# Side-chain substitutions in a minibinder against a bacterial discoidin domain

The surface this binder covers is built mostly from loops of a bacterial discoidin domain-containing protein. It offers acidic side chains, exposed backbone groups and a patch of leucine and tyrosine. The binder, an 83-residue helical miniprotein, meets it with helices 3 and 4 and a loop.

Target sequence: MLSRGKPVTVSSVEPGSAHAAANAVDGNTTTRWGSAYADPQWISVDLGASRTLDRVRLTWEAAYARAYQVQVSPDNVTWSPVHTTTTGDGGVDDIAISATGRYLRVQCTQRALPAYGYSLWELEVHGS

Starting binder: SIKKGLKIIFYLIKHSKDYAAIINLLDKTIKKLGAVDKDFENMIKRLKKDKNVSEEKRKKKLMNTYELGQRIYEKKMEEIKNQ

Backbone model:
């Protein structure tokens, strides 16, 4: 587990909520990150150094992403896609990847619930 | 109470295969709030029509619907608190 307790940045946090970015990496499946109710939204974790990444596990809340892309970056500016879906169905997405990068981002482009945003219980990044 | 009803529904999702009864109970429980939520209504409607999907997929969809119900409850309680 490379992501536990690491710095996280997000496009937004749902106004007036306690659903902060760090909730996605705190190892507590009863806390969540929740975005503003708009497209697109993203969540990015700084792994602290360039890492070899082999697995991403996303635990979605009801307001999941129907369409999202998992991306990696050496610099938090230039992003390379490593997984893309337009058919997300919520719950747990356990994704095998093969990448090297310091930053991992989930960029969400289509909300499953149009009246809501995006929400993750946990974002797990695995590797060495 | 609605809060107790939601706790019972969560337990039933984990421990019962009577999905039709659980779906109806969830629908009725959330309707007691008097809130209109089109996403919730659409999810309930789909759950009632999806009879020939795998147990795993039915349980996932039911849990997603329950979690939206929990959000609707929390939003309503916050509205009441701020009145």
């Amino acid at each position: 587990m490379l992501s536990r307790g690491k710095p996280v940045t997000v496009s937004s946090v749902e106004p007036g909520s306690a659903h902060a970015a760090a909730n996605a990496v705190d190892g507590n499946t009863t806390t969540r990150w929740g975005s503003a109710y708009a497209d697109p939204q993203w969540i990015s974790v700084d792994l602290g150094a360039s890492r070899t990444l082999d697995r991403v596990r996303l635990t979605w809340e009801a307001a999941y992403a129907r369409a999202y892309q998992v991306q990696v970056s050496p610099d938090n500016v230039t992003w390379s896609p490593v997984h893309t879906t337009t058919t997300g169905d919520g719950g747990v997405d356990d994704i095998a990847i093969s990448a090297t990068g310091r930053y991992l981002r989930v960029q969400c482009t289509q909300r499953a619930l149009p009246a809501y945003g995006y929400s993750l219980w946990e974002l797990e990044v695995h590797g060495s | 109470s609605i809060k107790k009803g939601l706790k019972i529904i969560f337990y039933l999702i984990k421990h019962s295969k009577d999905y039709a009864a659980i779906i109806n109970l969830l629908d009725k429980t959330i309707k007691k709030l008097g809130a209109v939520d089109k996403d919730f209504e659409n999810m309930i409607k789909r759950l009632k029509k999806d009879k020939n999907v795998s147990e795993e997929k039915r349980k996932k969809k039911l849990m997603n619907t329950y979690e939206l119900g929990q959000r609707i409850y929390e939003k309503k309680m916050e509205e009441i608190k701020n009145q």

Every structure and every effect on binding described here is predicted by computation, not measured. Each variant is compared with the template, meaning the best design so far, beginning with the sequence above.

## R71K

The binder's Arg71, on helix 4, forms a salt bridge with the target's Glu61 and rests against Tyr116, close to the like-charged Arg32. Lysine in its place is disfavored by the calculation. The variant has no reliable docked arrangement. Charge is preserved, so arginine's reach or its flat guanidinium group probably matters too.

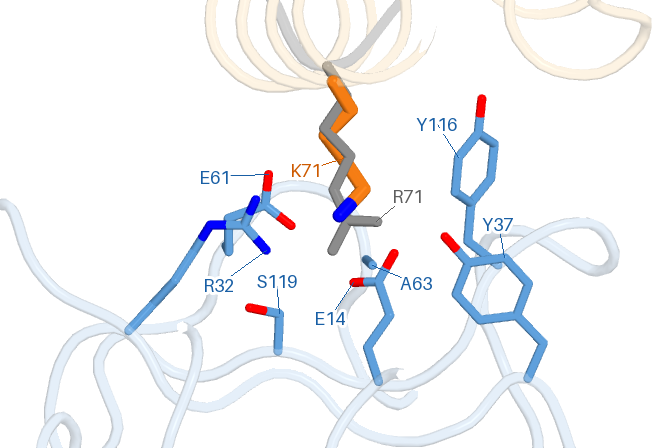
R71K near the target's Arg32, Glu61 and Tyr116, with the old side chain in gray, the new one in orange and target residues in blue. Dashes in these pictures mark polar contacts in a single prediction; the text goes by what most predictions agree on, which may be fewer bonds.

## L68H

Leu68, also on the binder's helix 4, lies against the target's Leu113 and Tyr116. The histidine variant scores far below the template, and its position on the target is uncertain. A polar ring is likely a poor partner for this hydrophobic patch.

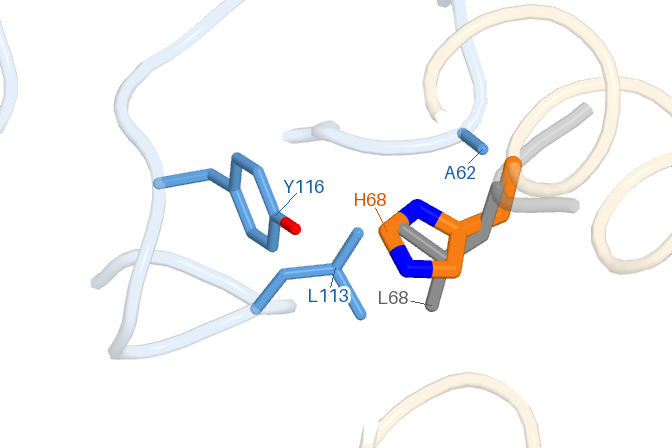
L68H with the target's Ala62, Leu113 and Tyr116.

## N64D

From helix 4, the binder's Asn64 hydrogen-bonds to the backbone of the target's Asp89. Aspartate scores about level with it, and the template keeps asparagine.

Asp64 gives up that bond and touches the target's Ala62, which the binder's Glu67 no longer packs against. Meanwhile the binder's Lys60 picks up a hydrogen bond to the Asp89 backbone, which may offset the loss.

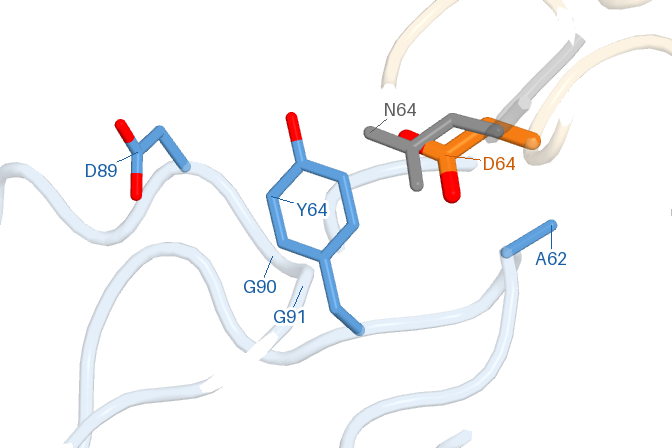
N64D with the target's Ala62, Tyr64 and Asp89.

## L68M

Methionine replaces the binder's Leu68, the side chain that sits on the target's Leu113 and Tyr116. The result is a much poorer predicted binder, with no dependable binding geometry. Since both histidine and the nonpolar methionine fall short, the patch seems to prefer leucine's compact, branched shape.

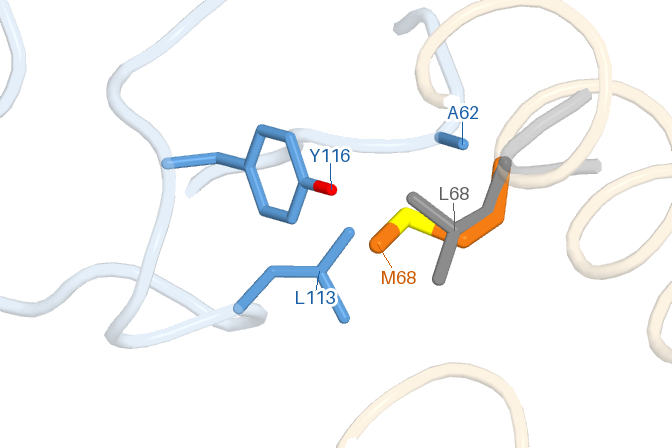
L68M beside the target's Ala62, Leu113 and Tyr116.

## D37I

Asp37, in a binder loop, both touches and hydrogen-bonds to the target's Tyr116. The calculation strongly disfavors isoleucine here and cannot place the variant with confidence. An isoleucine side chain cannot hydrogen-bond, which may explain the drop.

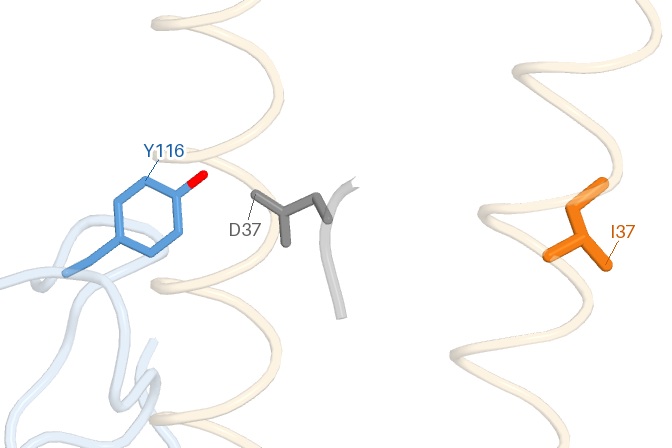
D37I overlaid on the template's pose, with the target's Tyr116.

## R58M

The binder's Arg58 is on helix 4 and has no consistent contact with the target. With methionine there, the design is a better predicted binder, and R58M joins the template.

Met58 makes no consistent contact either, so the interface does not explain the gain. An effect on the binder's own fold or net charge is possible.

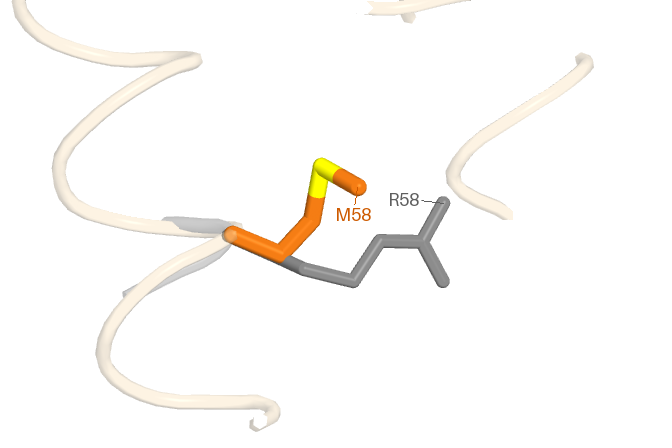
R58M, with no target residue near enough to be drawn.

## D39E

In the current template, Asp39 on the binder's helix 3 touches the target's Leu113 and Tyr116 and hydrogen-bonds to the backbone of Ala115. Glutamate scores far above it and is carried forward.

Glu39 keeps those interactions and also packs against Ala115. The extra methylene probably lets the side chain settle along the target loop while its carboxylate holds the backbone.

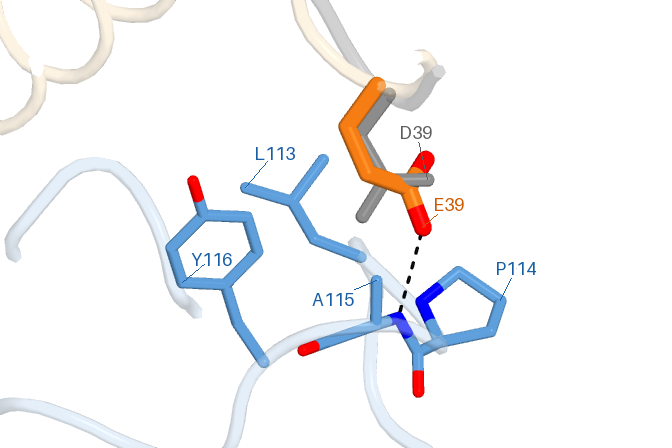
D39E with the target's Leu113, Pro114, Ala115 and Tyr116.

## E39Q

The binder's Glu39 lies along the target's Leu113, Ala115 and Tyr116, hydrogen-bonded to the Ala115 backbone. Its amide counterpart, glutamine, is heavily disfavored by the calculation.

Gln39 retains only the Leu113 contact. The two side chains are nearly the same size, which points to the carboxylate, a stronger hydrogen-bond acceptor, as the likely anchor.

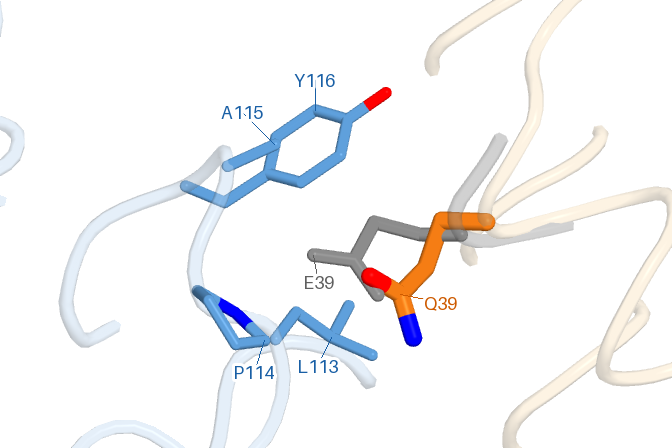
E39Q against the target loop from Leu113 to Tyr116.

## E67L

Glu67, on the binder's helix 4, touches the target's Ala62 and Trp121 and hydrogen-bonds to Trp121 and the Ala62 backbone. It also sits near the target's Glu61, another negative charge. The leucine variant is favored by the calculation and becomes the template, which now carries R58M, D39E and E67L.

Leu67 packs against Glu61 and Ala62. Relief of charge repulsion, together with nonpolar packing, seems to outweigh the lost hydrogen bonds.

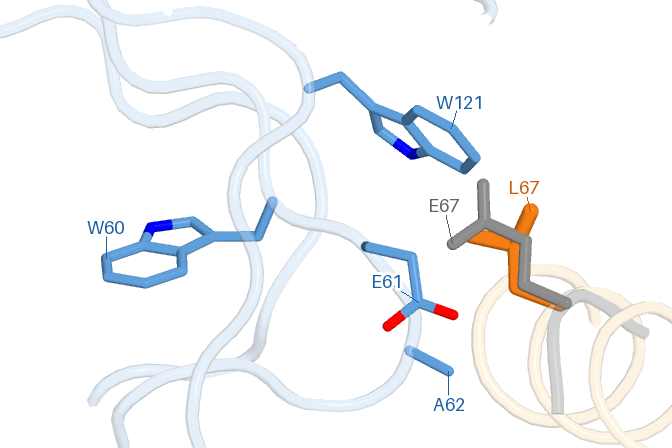
E67L among the target's Trp60, Glu61, Ala62 and Trp121.

## E39R

Arginine reverses the charge of the binder's Glu39, which grips the Ala115 backbone and touches the target's Leu113 and Tyr116. This variant scores far below the template, and no trustworthy complex emerges. A bulky hydrogen-bond donor presumably cannot do the work of an acceptor here.

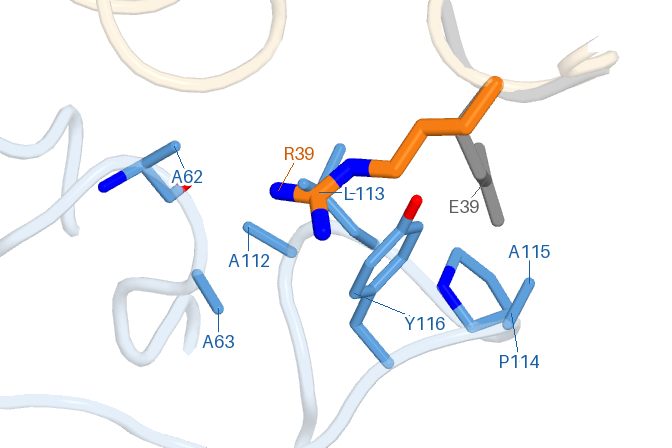
E39R superimposed on the template's pose, with target residues including Leu113, Ala115 and Tyr116.

## R71H

Histidine takes the place of the binder's Arg71, which pairs with the target's Glu61 and leans on Tyr116. It makes a far poorer predicted binder.

His71 touches both residues, but a hydrogen bond to Glu61 replaces the salt bridge. Elsewhere, the binder's Lys60 gains a hydrogen bond to the target's Gly90 backbone, Lys75 gains one to Tyr37, and Leu68 reaches Ala62. The binder's Asn64 and Leu67 lose their packing on the target's Tyr64 and Glu61, respectively. The new contacts apparently cannot make up for a long, charged side chain at position 71.

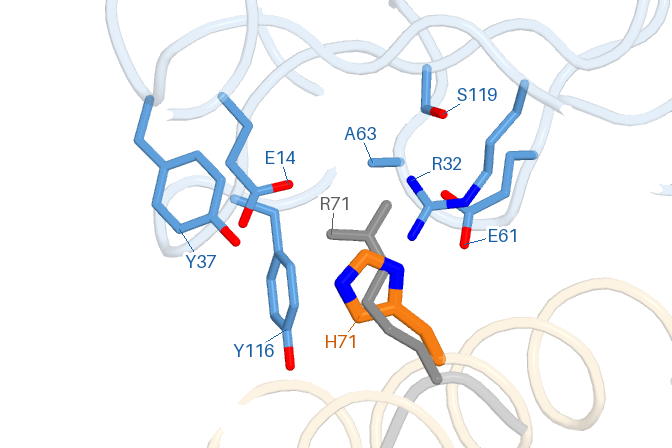
R71H with the target's Arg32, Tyr37, Glu61 and Tyr116.

## E39D

This substitution shortens the binder's Glu39, in contact with the target's Leu113, Ala115 and Tyr116, back to aspartate, now with Leu67 present. The variant scores below the template.

Asp39 keeps the backbone hydrogen bond but stops packing on Ala115, while the binder's Arg71 gains a hydrogen bond to the target's Tyr37. The penalty is milder than for glutamine or arginine, suggesting that the carboxylate matters most and that length improves the fit.

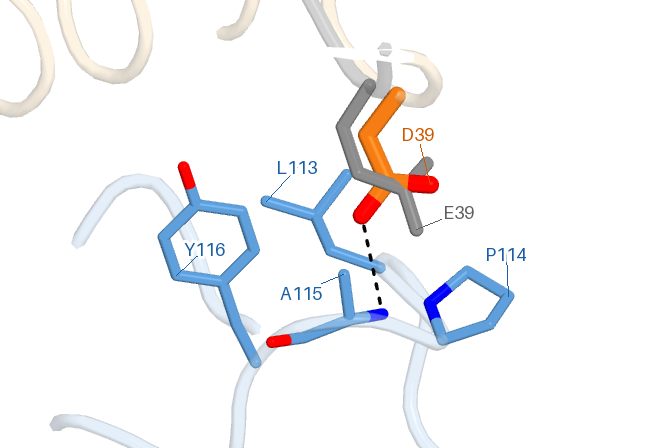
E39D beside the target's Leu113, Ala115 and Tyr116.

## D37M

The binder's loop residue Asp37, hydrogen-bonded to and packed against the target's Tyr116, becomes methionine. The calculation disfavors this by a wide margin.

Met37 still touches Tyr116, but the hydrogen bond is gone, and the binder's Glu39 loses contact with that tyrosine too. As with isoleucine, nonpolar bulk appears unable to replace the polar interaction.

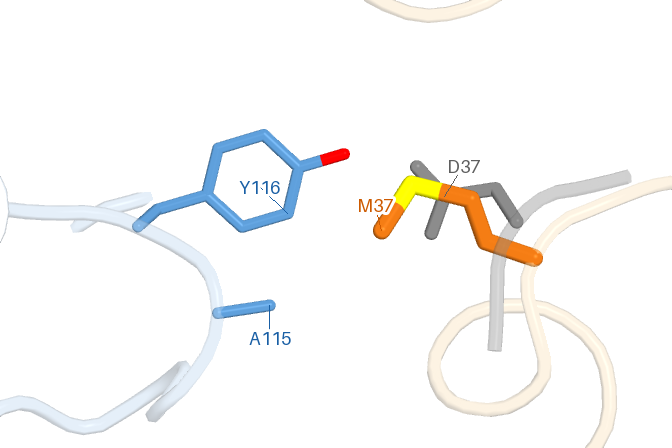
D37M with the target's Ala115 and Tyr116.

## R71N

Asparagine is substituted for the binder's Arg71, the partner of the target's Glu61 and Tyr116. The variant scores far below the template and lacks a well-defined binding mode. Short and neutral, asparagine cannot form the salt bridge and probably struggles to reach either residue.

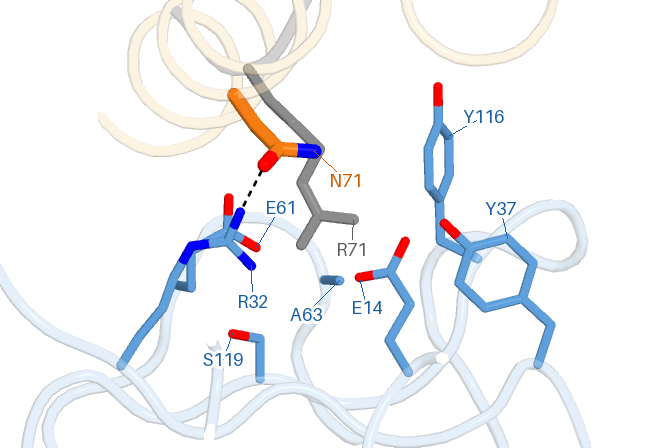
R71N near the target's Arg32, Glu61 and Tyr116.

## K60E

Lys60, on the binder's helix 4, lies against the target's Asp89 and forms a salt bridge with it. Glutamate gives a much poorer predicted binder, whose placement is unresolved. The likely cause is that an attractive charge pair becomes a repulsive one.

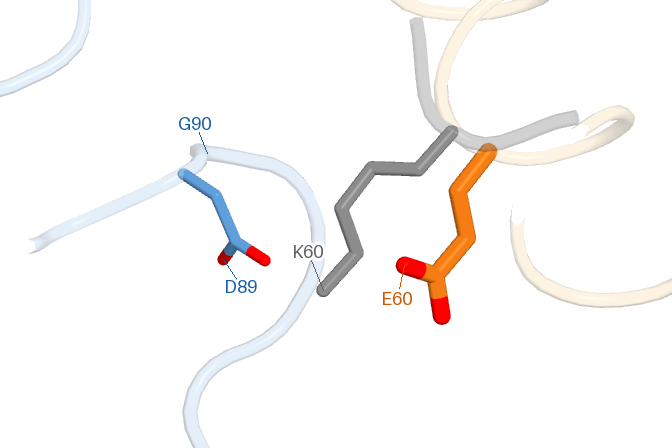
K60E with the target's Asp89 and Gly90.

## K60R

Here the binder's Lys60, salt-bridged to the target's Asp89, is exchanged for arginine. The calculation has no clear preference, so lysine stays.

Arg60 preserves the packing and salt bridge and adds a hydrogen bond to the target's Gly90 backbone, without evident benefit. Set beside K60E, this suggests that positive charge counts for more than the group carrying it.

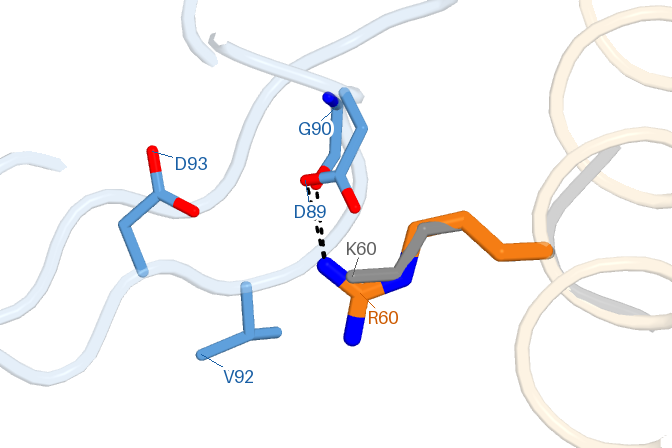
K60R with the target's Asp89, Gly90, Val92 and Asp93.

## R71G

Glycine removes the side chain of the binder's Arg71, which spans the target's Glu61 and Tyr116. The substitution is strongly disfavored by the calculation, and no convincing docked structure is found. Nothing is left at this position to engage either residue, and glycine may also loosen helix 4.

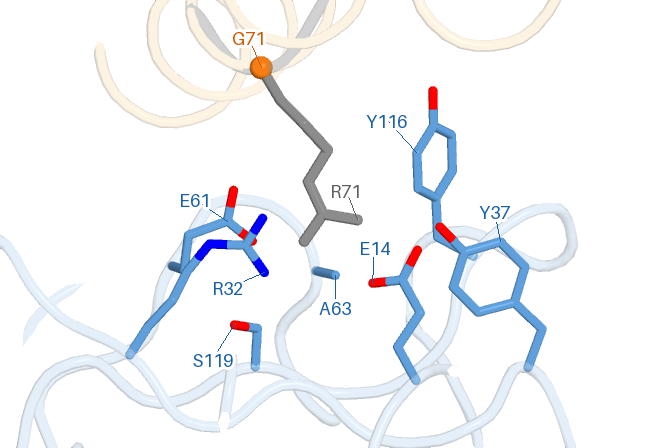
R71G laid onto the template's pose, with the target's Arg32, Glu61 and Tyr116.

## The resulting design and the target's preferences

The best design overall combines R58M, D39E and E67L. It is a far better predicted binder than the starting design, and its interface is modelled with confidence.

Final binder: SIKKGLKIIFYLIKHSKDYAAIINLLDKTIKKLGAVDKEFENMIKRLKKDKNVSEEKMKKKLMNTYLLGQRIYEKKMEEIKNQ

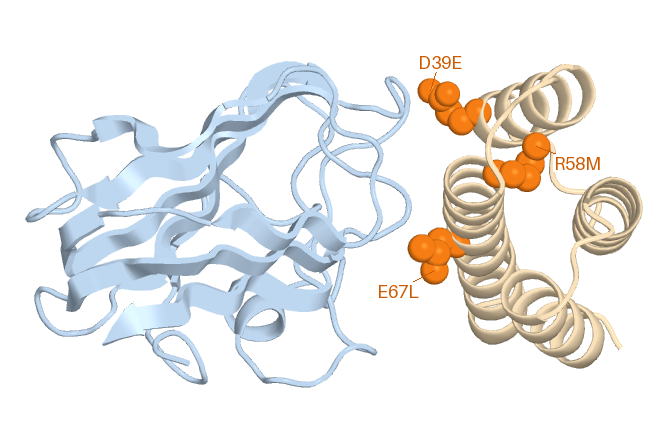
The final complex, with the target in pale blue, the binder in pale orange and the side chains that differ from the start as orange spheres.

The predictions favor a binder that surrounds the target's Leu113 to Tyr116 loop with both polar and nonpolar groups. Binder position 39 needs a carboxylate for the Ala115 backbone, preferably glutamate. Position 37 does best with aspartate hydrogen-bonded to Tyr116, and position 68 with leucine on Leu113 and Tyr116. The binder's Met43 also touches Leu113, though it was never varied.

The target's acidic residues account for the other clear preferences. Facing Glu61, the calculation favors arginine at binder position 71 and leucine over glutamate at 67. Facing Asp89, it accepts lysine or arginine at 60, and asparagine or aspartate at 64. Methionine at 58 is favored for reasons the contacts do not reveal.

By these predictions, the things to avoid are acidic residues at 60 and 67, nonpolar replacements at 37, loss of the carboxylate at 39, and even conservative-looking swaps for Leu68 or Arg71.